# Fitting a nanobody to the chaperone Skp

The surface this nanobody covers on Skp, a molecular chaperone from Bacteroidota, combines helical stretches with the loop that ends the target chain. Binding was never measured, so every structure and effect here comes from computational prediction.

Target sequence: MKKFFLVFLLSLILNAFSYSQKFAFVDTDYILNNVPTYESAKEQLEQVSKKWQKEIEDKYKEIETMYKKYQTEKHLFSEEMRIQRENEIVNSEKEVKKLQKKYFGKDGDLFKKRQDLIKPIQDEIYKYIEEIASEGDFAIIFDTATSAGSILYTNPKHDKSDEILQKMGYK

Starting nanobody: QVQLQESGGGLVQAGGSLRLSCAASGSIERFRSMGWYRQAPGKQRELVAVIGVGRTSYADSVKGRFTISRDNAKNTVYLQMDSLRPEDTAVYYCNALDRDDPKKKYWGQGTQVTVSS

Backbone model:
């Protein structure tokens, strides 16, 4: 009888030594907006994207001109000349689609430029988030920038965003 | 309202040096960063160098040749430009980002740097 009571009391004591899990918050949009190289990288990517979109648009306008000219002139052509002109238009379309995929496709030039400019900044932020989590024994650190719809309130005392910026040398 | 005033631009031979200064009308400790941008004719403005609280960063095209620094007592940021090349020819702009408001940005009027071959 006393042995069962002691085991039960030890079980209650062990459960009482369980602690609450520690949580913290960061706002990765706030952090990124305070990193000057990130702002420069976004501007660079936007400018390159607009330049490449304009190039693609102009090439499609050239093809549209080729098509309209062919439609007005095709009655003057032999069968062989019609096929040749149609092939020129089709090949021009294929080259523009290939260029568009080169710029904007998966693993394309825009993606590679984004990796070169932005990924190192994001990796540094994630490194410091992991460091803060380890140092403070946090079970979870939430990103309020990506979880805004499901998080209604954060206590500023548990927001670690400025500590991340300090570790990065911008606060 | 903070004012930024650039100085130190001019004409220099290739391989030469210039030191740009950006004097602020108030304490530069209020900024999370200050930096230099440049814009050559017909080109888009590009970031050249930035100095944060304990960090500097440079464009690849100027690494090893340019050095950014600041003097908080004088409220001034410097850009030491060594081994200048004709492609460094541009208008150089000083920029500052407010520590507390990410939307508050300050720009100088620019200073011309011309590097002759």
């Amino acid at each position: 009888m006393k042995k069962f009571f002691l085991v039960f009391l030890l079980s209650l004591i062990l459960n009482a030594f369980s602690y609450s899990q520690k949580f913290a918050f960061v706002d990765t949009d706030y952090i990124l907006n305070n990193v000057p190289t990130y702002e420069s990288a976004k501007e660079q990517l936007e400018q390159v994207s607009k330049k490449w979109q304009k190039e693609i648009e102009d090439k499609y306008k050239e093809i549209e001109t080729m098509y309209k000219k062919y439609q007005t002139e095709k009655h003057l052509f032999s069968e062989e000349m019609r096929i040749q002109r149609e092939n020129e238009i089709v090949n021009s379309e294929k080259e523009v689609k290939k260029l568009q995929k080169k710029y904007f496709g998966k693993d394309g030039d825009l993606f590679k430029k984004r990796q070169d400019l932005i990924k190192p900044i994001q990796d540094e932020i994630y490194k410091y988030i992991e460091e803060i989590a380890s140092e403070g024994d946090f079970a979870i650190i939430f990103d309020t920038a990506t979880s805004a719809g499901s998080i209604l309130y954060t206590n500023p005392k548990h927001d670690k965003s400025d500590e991340i910026l300090q570790k990065m040398g911008y606060k | 309202q903070v004012q930024l005033q650039e100085s130190g631009g001019g004409l220099v031979q290739a391989g030469g040096s210039l030191r740009l200064s950006c004097a602020a009308s108030g304490s530069i400790e209020r900024f999370r960063s200050m930096g230099w941008y440049r814009q050559a004719p017909g080109k888009q403005r590009e970031l050249v160098a930035v100095i944060g609280v304990g960090r500097t960063s440079y464009a690849d095209s100027v690494k090893g040749r340019f050095t950014i620094s600041r003097d908080n007592a004088k409220n001034t940021v410097y850009l030491q430009m060594d081994s200048l090349r004709p492609e460094d020819t541009a208008v150089y702009y000083c920029n500052a980002l407010d520590r507390d408001d990410p939307k508050k940005k300050y720009w100088g009027q620019g200073t011309q740097v011309t590097v002759s071959s």

Numbering runs sequentially along each chain and follows no antibody scheme. Each mutant makes swaps in the running best, within the binder's loops CDR1, CDR2 and CDR3.

## The loops facing Skp's Asn34 and tail

Problem: What follows from serine in place of Arg32 in CDR1, with isoleucine in place of Val53 and asparagine in place of Gly54 in CDR2?

Solution: Predicted affinity rises, and this mutant becomes the running best. Ser32 gives up arginine's hydrogen bonds to Skp's Asn33 and Asn34, while the binder's Pro102 and Leu97 settle against those residues. Positions 53 and 54 keep their backbone bonds to Skp's Gly169. Removing a bulky arginine may let CDR3 approach, but no swap can be credited alone.

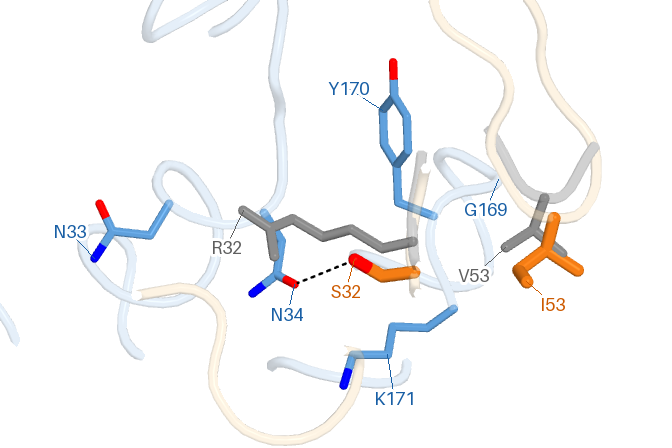
Serine in place of Arg32 and isoleucine in place of Val53, with old side chains gray, new ones orange, and Skp's Asn33, Asn34 and Gly169 to Lys171 blue. Throughout, dashed lines are the polar contacts of just the one model drawn; the discussion ignores those that don't recur across predictions.

Problem: How about asparagine in place of Ser32, with lysine in place of Arg99 in CDR3?

Solution: The pair is predicted to weaken binding and is dropped. Asn32 hydrogen-bonds to Skp's Asn34, but the binder's Leu97 loses contact there. Lys99 keeps the backbone bond to Skp's Lys171 without arginine's packing, so lost packing may outweigh the new bond.

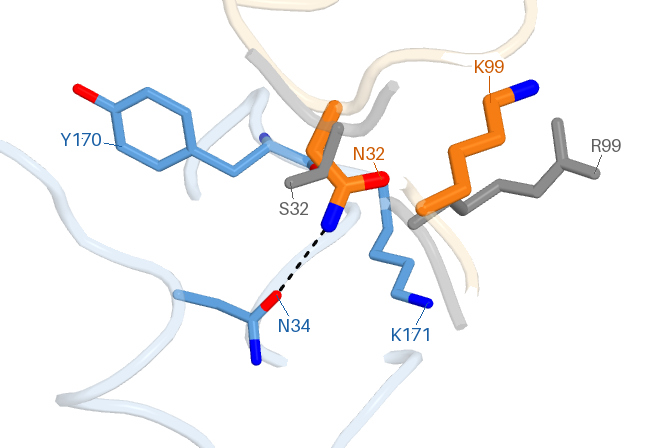
Asparagine in place of Ser32 and lysine in place of Arg99, near Skp's Asn34, Tyr170 and Lys171.

Problem: What does alanine in place of Gly52 in CDR2 do?

Solution: This swap is predicted to be advantageous and is carried forward. Glycine only grazes the tail, whereas alanine's methyl group rests against Skp's Tyr170, probably filling a small gap. The binder's Ser33 leaves that tyrosine, but its Arg55 gains a hydrogen bond to it, and its Asn54 nestles against Skp's Gly169.

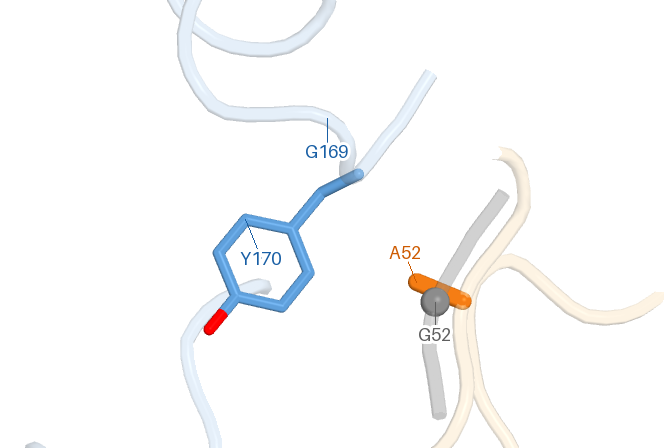
Alanine in place of Gly52, beside Skp's Gly169 and Tyr170.

Problem: What about aspartate in place of Ile53 and leucine in place of Arg55, both in CDR2?

Solution: Predicted affinity falls steeply, and the running best stands. There, Ile53 lies against Skp's Lys171, while Arg55 forms a salt bridge with Skp's Glu124 and hydrogen bonds to its Met168 backbone and Tyr170. Leucine's side chain can supply none of those bonds, a plausible cause, though the mutant cannot be placed reliably.

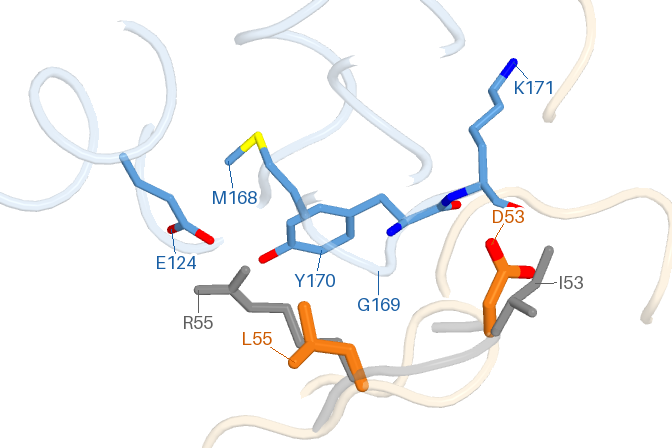
Leucine in place of Arg55 and aspartate in place of Ile53, overlaid on the earlier pose near Skp's Glu124 and Met168 to Lys171.

Problem: How does the binder fare with arginine in place of Ser32, glycine in place of Ala52 and, in CDR3, arginine in place of Lys103?

Solution: These swaps are predicted to impair binding greatly and are discarded. Arg32 bonds to Skp's Asn34, and Arg103 finds no steady partner. CDR2 loses alanine's packing and hydrogen bonds to Skp's Gly169 and Tyr170, suggesting a looser grip on the tail.

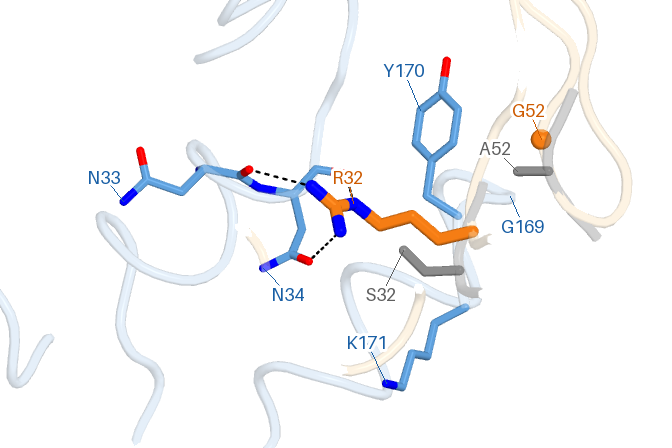
Arginine in place of Ser32 and glycine in place of Ala52, near Skp's Asn34, Gly169 and Tyr170.

## The helical surface around Skp's Pro36 and Thr37

Problem: What comes of isoleucine in place of both Ser32 and CDR2's Val50, plus glutamine in place of Lys103?

Solution: The combination is predicted to be very damaging and is dropped. In the running best, Ser32 hydrogen-bonds to Skp's Asn34, Val50 meets Skp's Pro36, and Lys103 skims the surface. A lost bond or crowding could matter, but the mutant's position is too uncertain to tell.

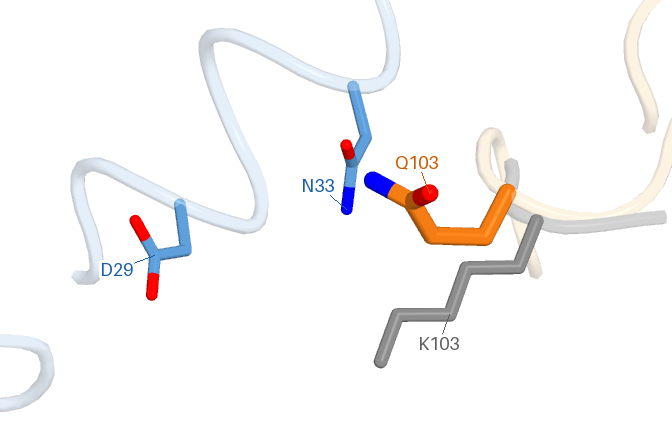
Glutamine in place of Lys103, overlaid on the earlier pose near Skp's Asp29 and Asn33.

Problem: And tyrosine in place of Leu97 with leucine in place of Lys103, both in CDR3?

Solution: They are predicted to destabilize the complex severely, so neither is kept. No dependable arrangement emerges. Leu97 fits against Skp's Asn34 and Pro36, where a larger aromatic ring may lack room.

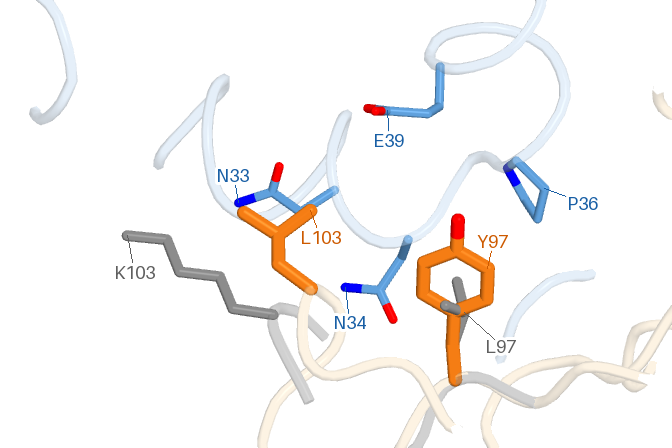
Tyrosine in place of Leu97 and leucine in place of Lys103, overlaid on the earlier pose near Skp's Asn33, Asn34, Pro36 and Glu39.

Problem: What if CDR2 takes isoleucine in place of both Ala52 and Ser57, and phenylalanine in place of Asn54?

Solution: Predicted affinity falls sharply, leaving the running best unchanged. Ala52 and Asn54 sit directly against Skp's Tyr170 and Gly169, while Ser57 only brushes the target. Added bulk may push the loop away, although no trustworthy structure shows this.

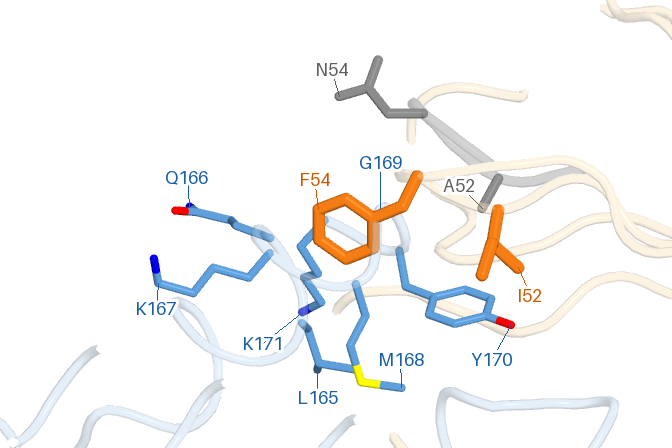
Phenylalanine in place of Asn54 and isoleucine in place of Ala52, overlaid on the earlier pose along Skp's Leu165 to Lys171.

Problem: What results from threonine in place of Ser32 and glutamate in place of Ser57?

Solution: Together they are predicted to strengthen binding, and both join the running best. Position 32 trades its hydrogen bond to Skp's Asn34 for packing against Skp's Lys171, and the longer Glu57 reaches Skp's Thr37. Either contact could contribute.

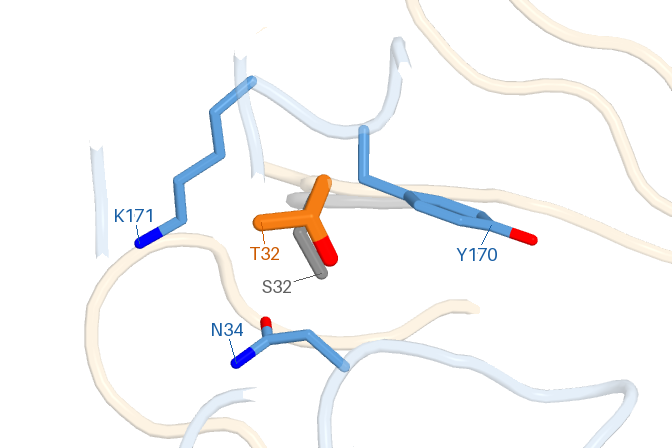
Threonine in place of Ser32, near Skp's Asn34, Tyr170 and Lys171.

Problem: How does aspartate in place of Glu57 compare?

Solution: It is predicted to be tolerated, with about the same affinity, so glutamate stays. The shorter acid still touches Skp's Thr37 and adds a hydrogen bond to Skp's Tyr170, which brings no evident benefit.

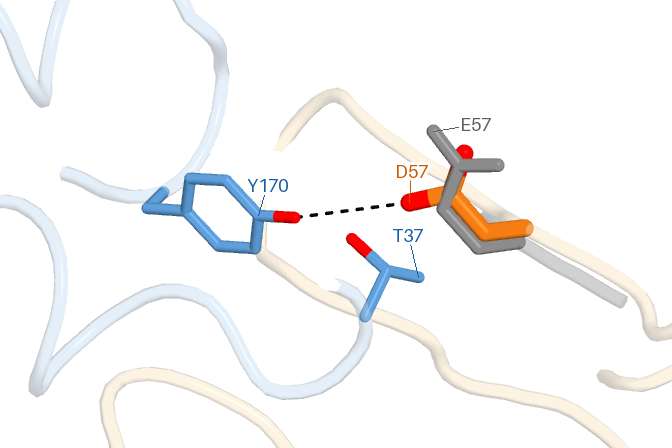
Aspartate in place of Glu57, beside Skp's Thr37 and Tyr170.

## Skp's Glu124 and the neighbouring tail

Problem: What happens with valine in place of Arg55?

Solution: This swap alone is predicted to weaken binding greatly and is rejected. The binder has no well-defined placement. Short, uncharged valine cannot reproduce arginine's salt bridge to Skp's Glu124 or its hydrogen bonds to the tail, suggesting that these anchor CDR2.

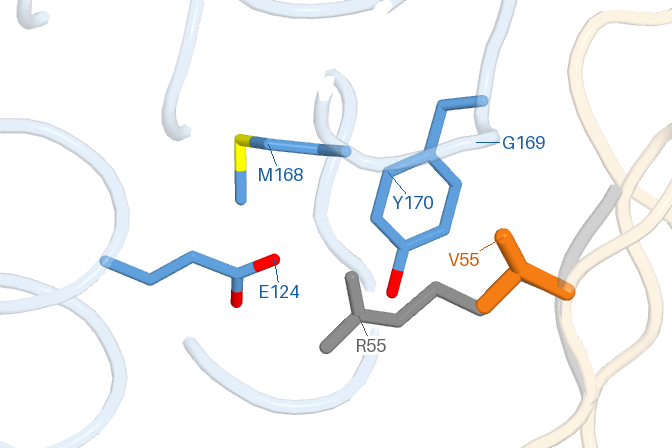
Valine in place of Arg55, overlaid on the earlier pose near Skp's Glu124 and Met168 to Tyr170.

Problem: What about methionine in place of Val50 and tyrosine in place of Arg55?

Solution: The pair is predicted to be highly damaging and is set aside. Its contacts are uncertain, but tyrosine lacks the positive charge that complements Skp's Glu124, and methionine may crowd Skp's Pro36.

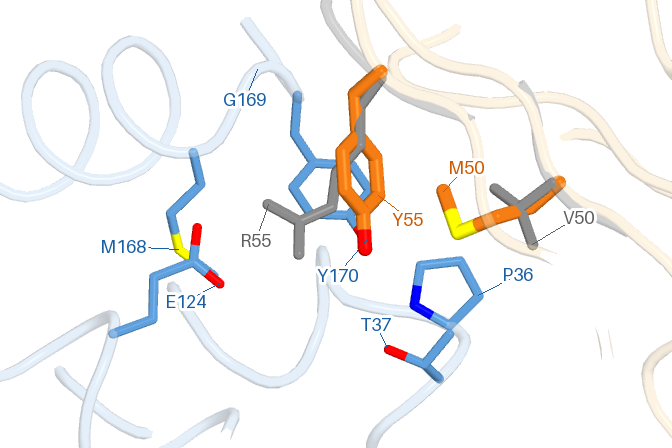
Tyrosine in place of Arg55 and methionine in place of Val50, overlaid on the earlier pose near Skp's Pro36, Glu124 and Tyr170.

Problem: How do glutamate in place of Thr32, threonine in place of Val50 and leucine in place of Ile53 fare?

Solution: Predicted affinity falls a long way, and none is retained. Two swaps alter residues lying against Skp's Lys171, and threonine puts a hydroxyl where valine meets Skp's nonpolar Pro36. Without a reliable structure, the cause stays open.

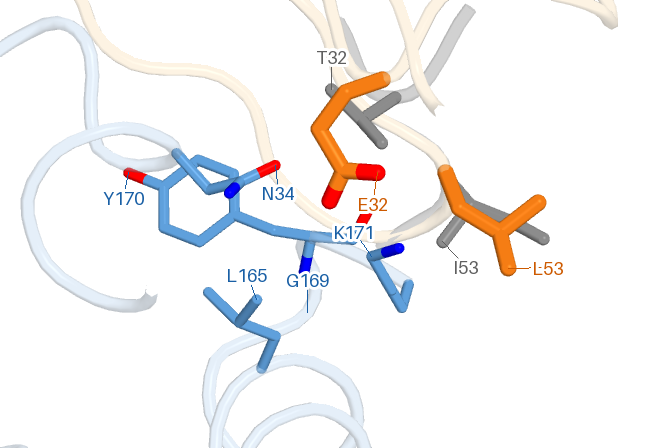
Glutamate in place of Thr32 and leucine in place of Ile53, near Skp's Asn34, Tyr170 and Lys171.

Problem: What follows from lysine in place of both Ile53 and Asn54, with alanine in place of Arg55?

Solution: These swaps are predicted to impair binding severely and are dropped. The binder's placement becomes uncertain. Nearby lysines apparently cannot stand in for arginine at Skp's Glu124, and might also repel Skp's Lys171.

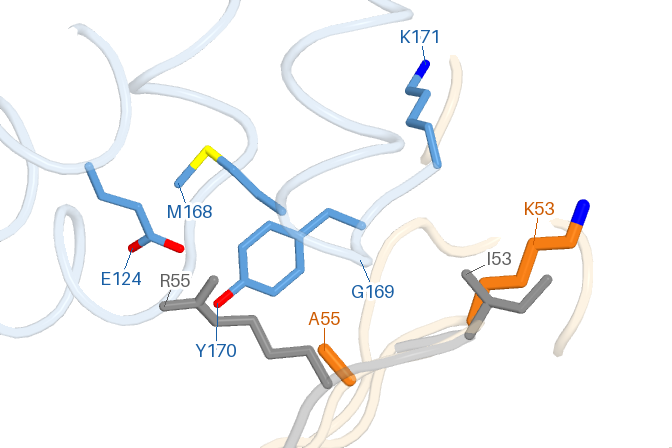
Alanine in place of Arg55 and lysine in place of Ile53, near Skp's Glu124 and Met168 to Lys171.

## Across the helices and tail

Problem: What do leucine in place of Ala52, tyrosine in place of Arg99 and aspartate in place of CDR3's Pro102 do?

Solution: They are predicted to destabilize the complex greatly, so the running best holds. Leucine may overfill the space by Skp's Tyr170, and aspartate may forfeit proline's packing against Skp's Tyr30, Asn33 and Asn34. Arg99 bonds through its backbone, so that swap is harder to judge. No firm structure separates these effects.

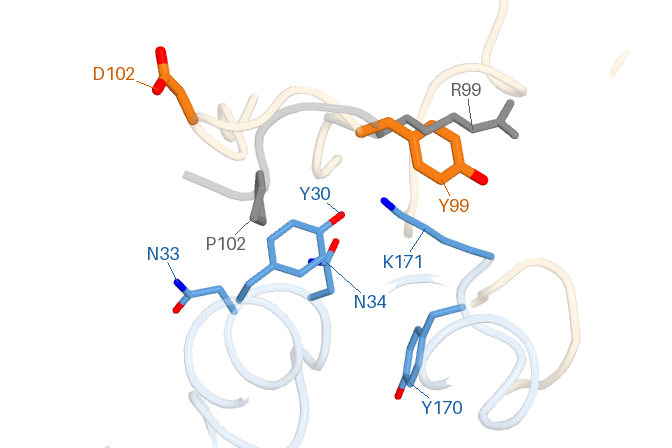
Tyrosine in place of Arg99 and aspartate in place of Pro102, overlaid on the earlier pose near Skp's Tyr30, Asn33, Asn34 and Lys171.

Problem: What about arginine in place of Thr32, glycine in place of Ala52 and lysine in place of Arg55?

Solution: Predicted affinity falls heavily, and the mutant is discarded. Lys55 keeps the salt bridge but loses the hydrogen bonds to Skp's Met168 and Tyr170. Gly52 scarcely reaches the tail, and CDR3 loses some packing. Gains elsewhere, including Arg32's bonds to Skp's Asn33 and Asn34, apparently cannot compensate.

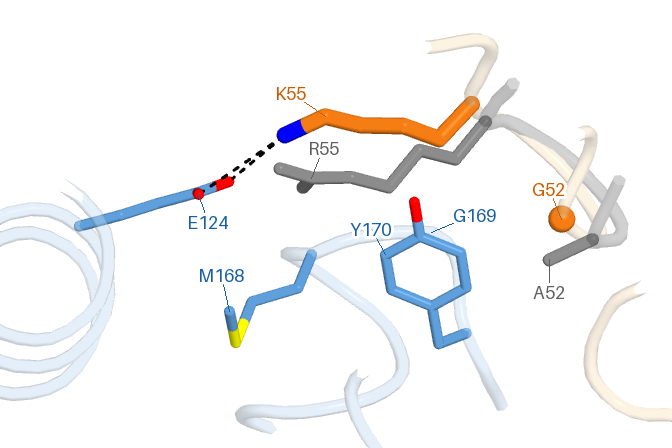
Lysine in place of Arg55 and glycine in place of Ala52, near Skp's Glu124 and Met168 to Tyr170.

## The whole interface

The best design overall carries Thr32, Ala52, Ile53, Asn54 and Glu57. It is predicted to bind far better than the starting nanobody, with moderate confidence in the modelled interface.

Its sequence: QVQLQESGGGLVQAGGSLRLSCAASGSIERFTSMGWYRQAPGKQRELVAVIAINRTEYADSVKGRFTISRDNAKNTVYLQMDSLRPEDTAVYYCNALDRDDPKKKYWGQGTQVTVSS

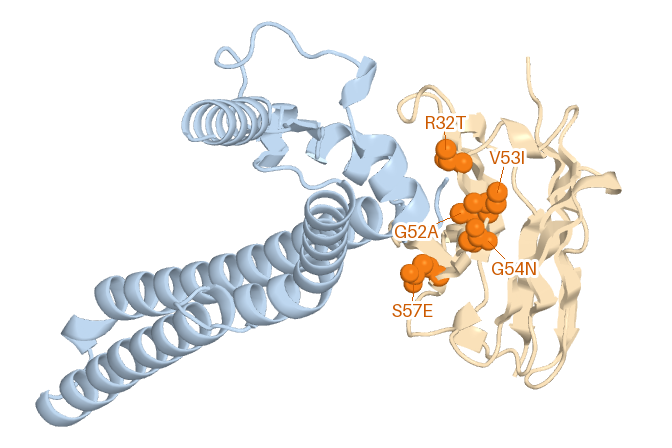
The whole complex, with Skp pale blue, the binder pale orange and side chains that differ from the start as orange spheres.

The predictions favor a CDR2 fitted closely to Skp's tail. The clearest evidence supports arginine at binder position 55, linking Skp's Glu124, Met168 and Tyr170, and a small alanine at 52 against that tyrosine. Either acid serves at 57. Thr32, Ile53 and Asn54 are favored only as parts of combined swaps, while the binder's nonpolar Leu47, Val50, Leu97 and Pro102 cover the helical surface.

The predictions argue against replacing Arg55. Less certainly, because the swaps come in groups, they also disfavor arginine at 32, bulky side chains at 52 or 54, and changes to Val50, Leu97 or Pro102.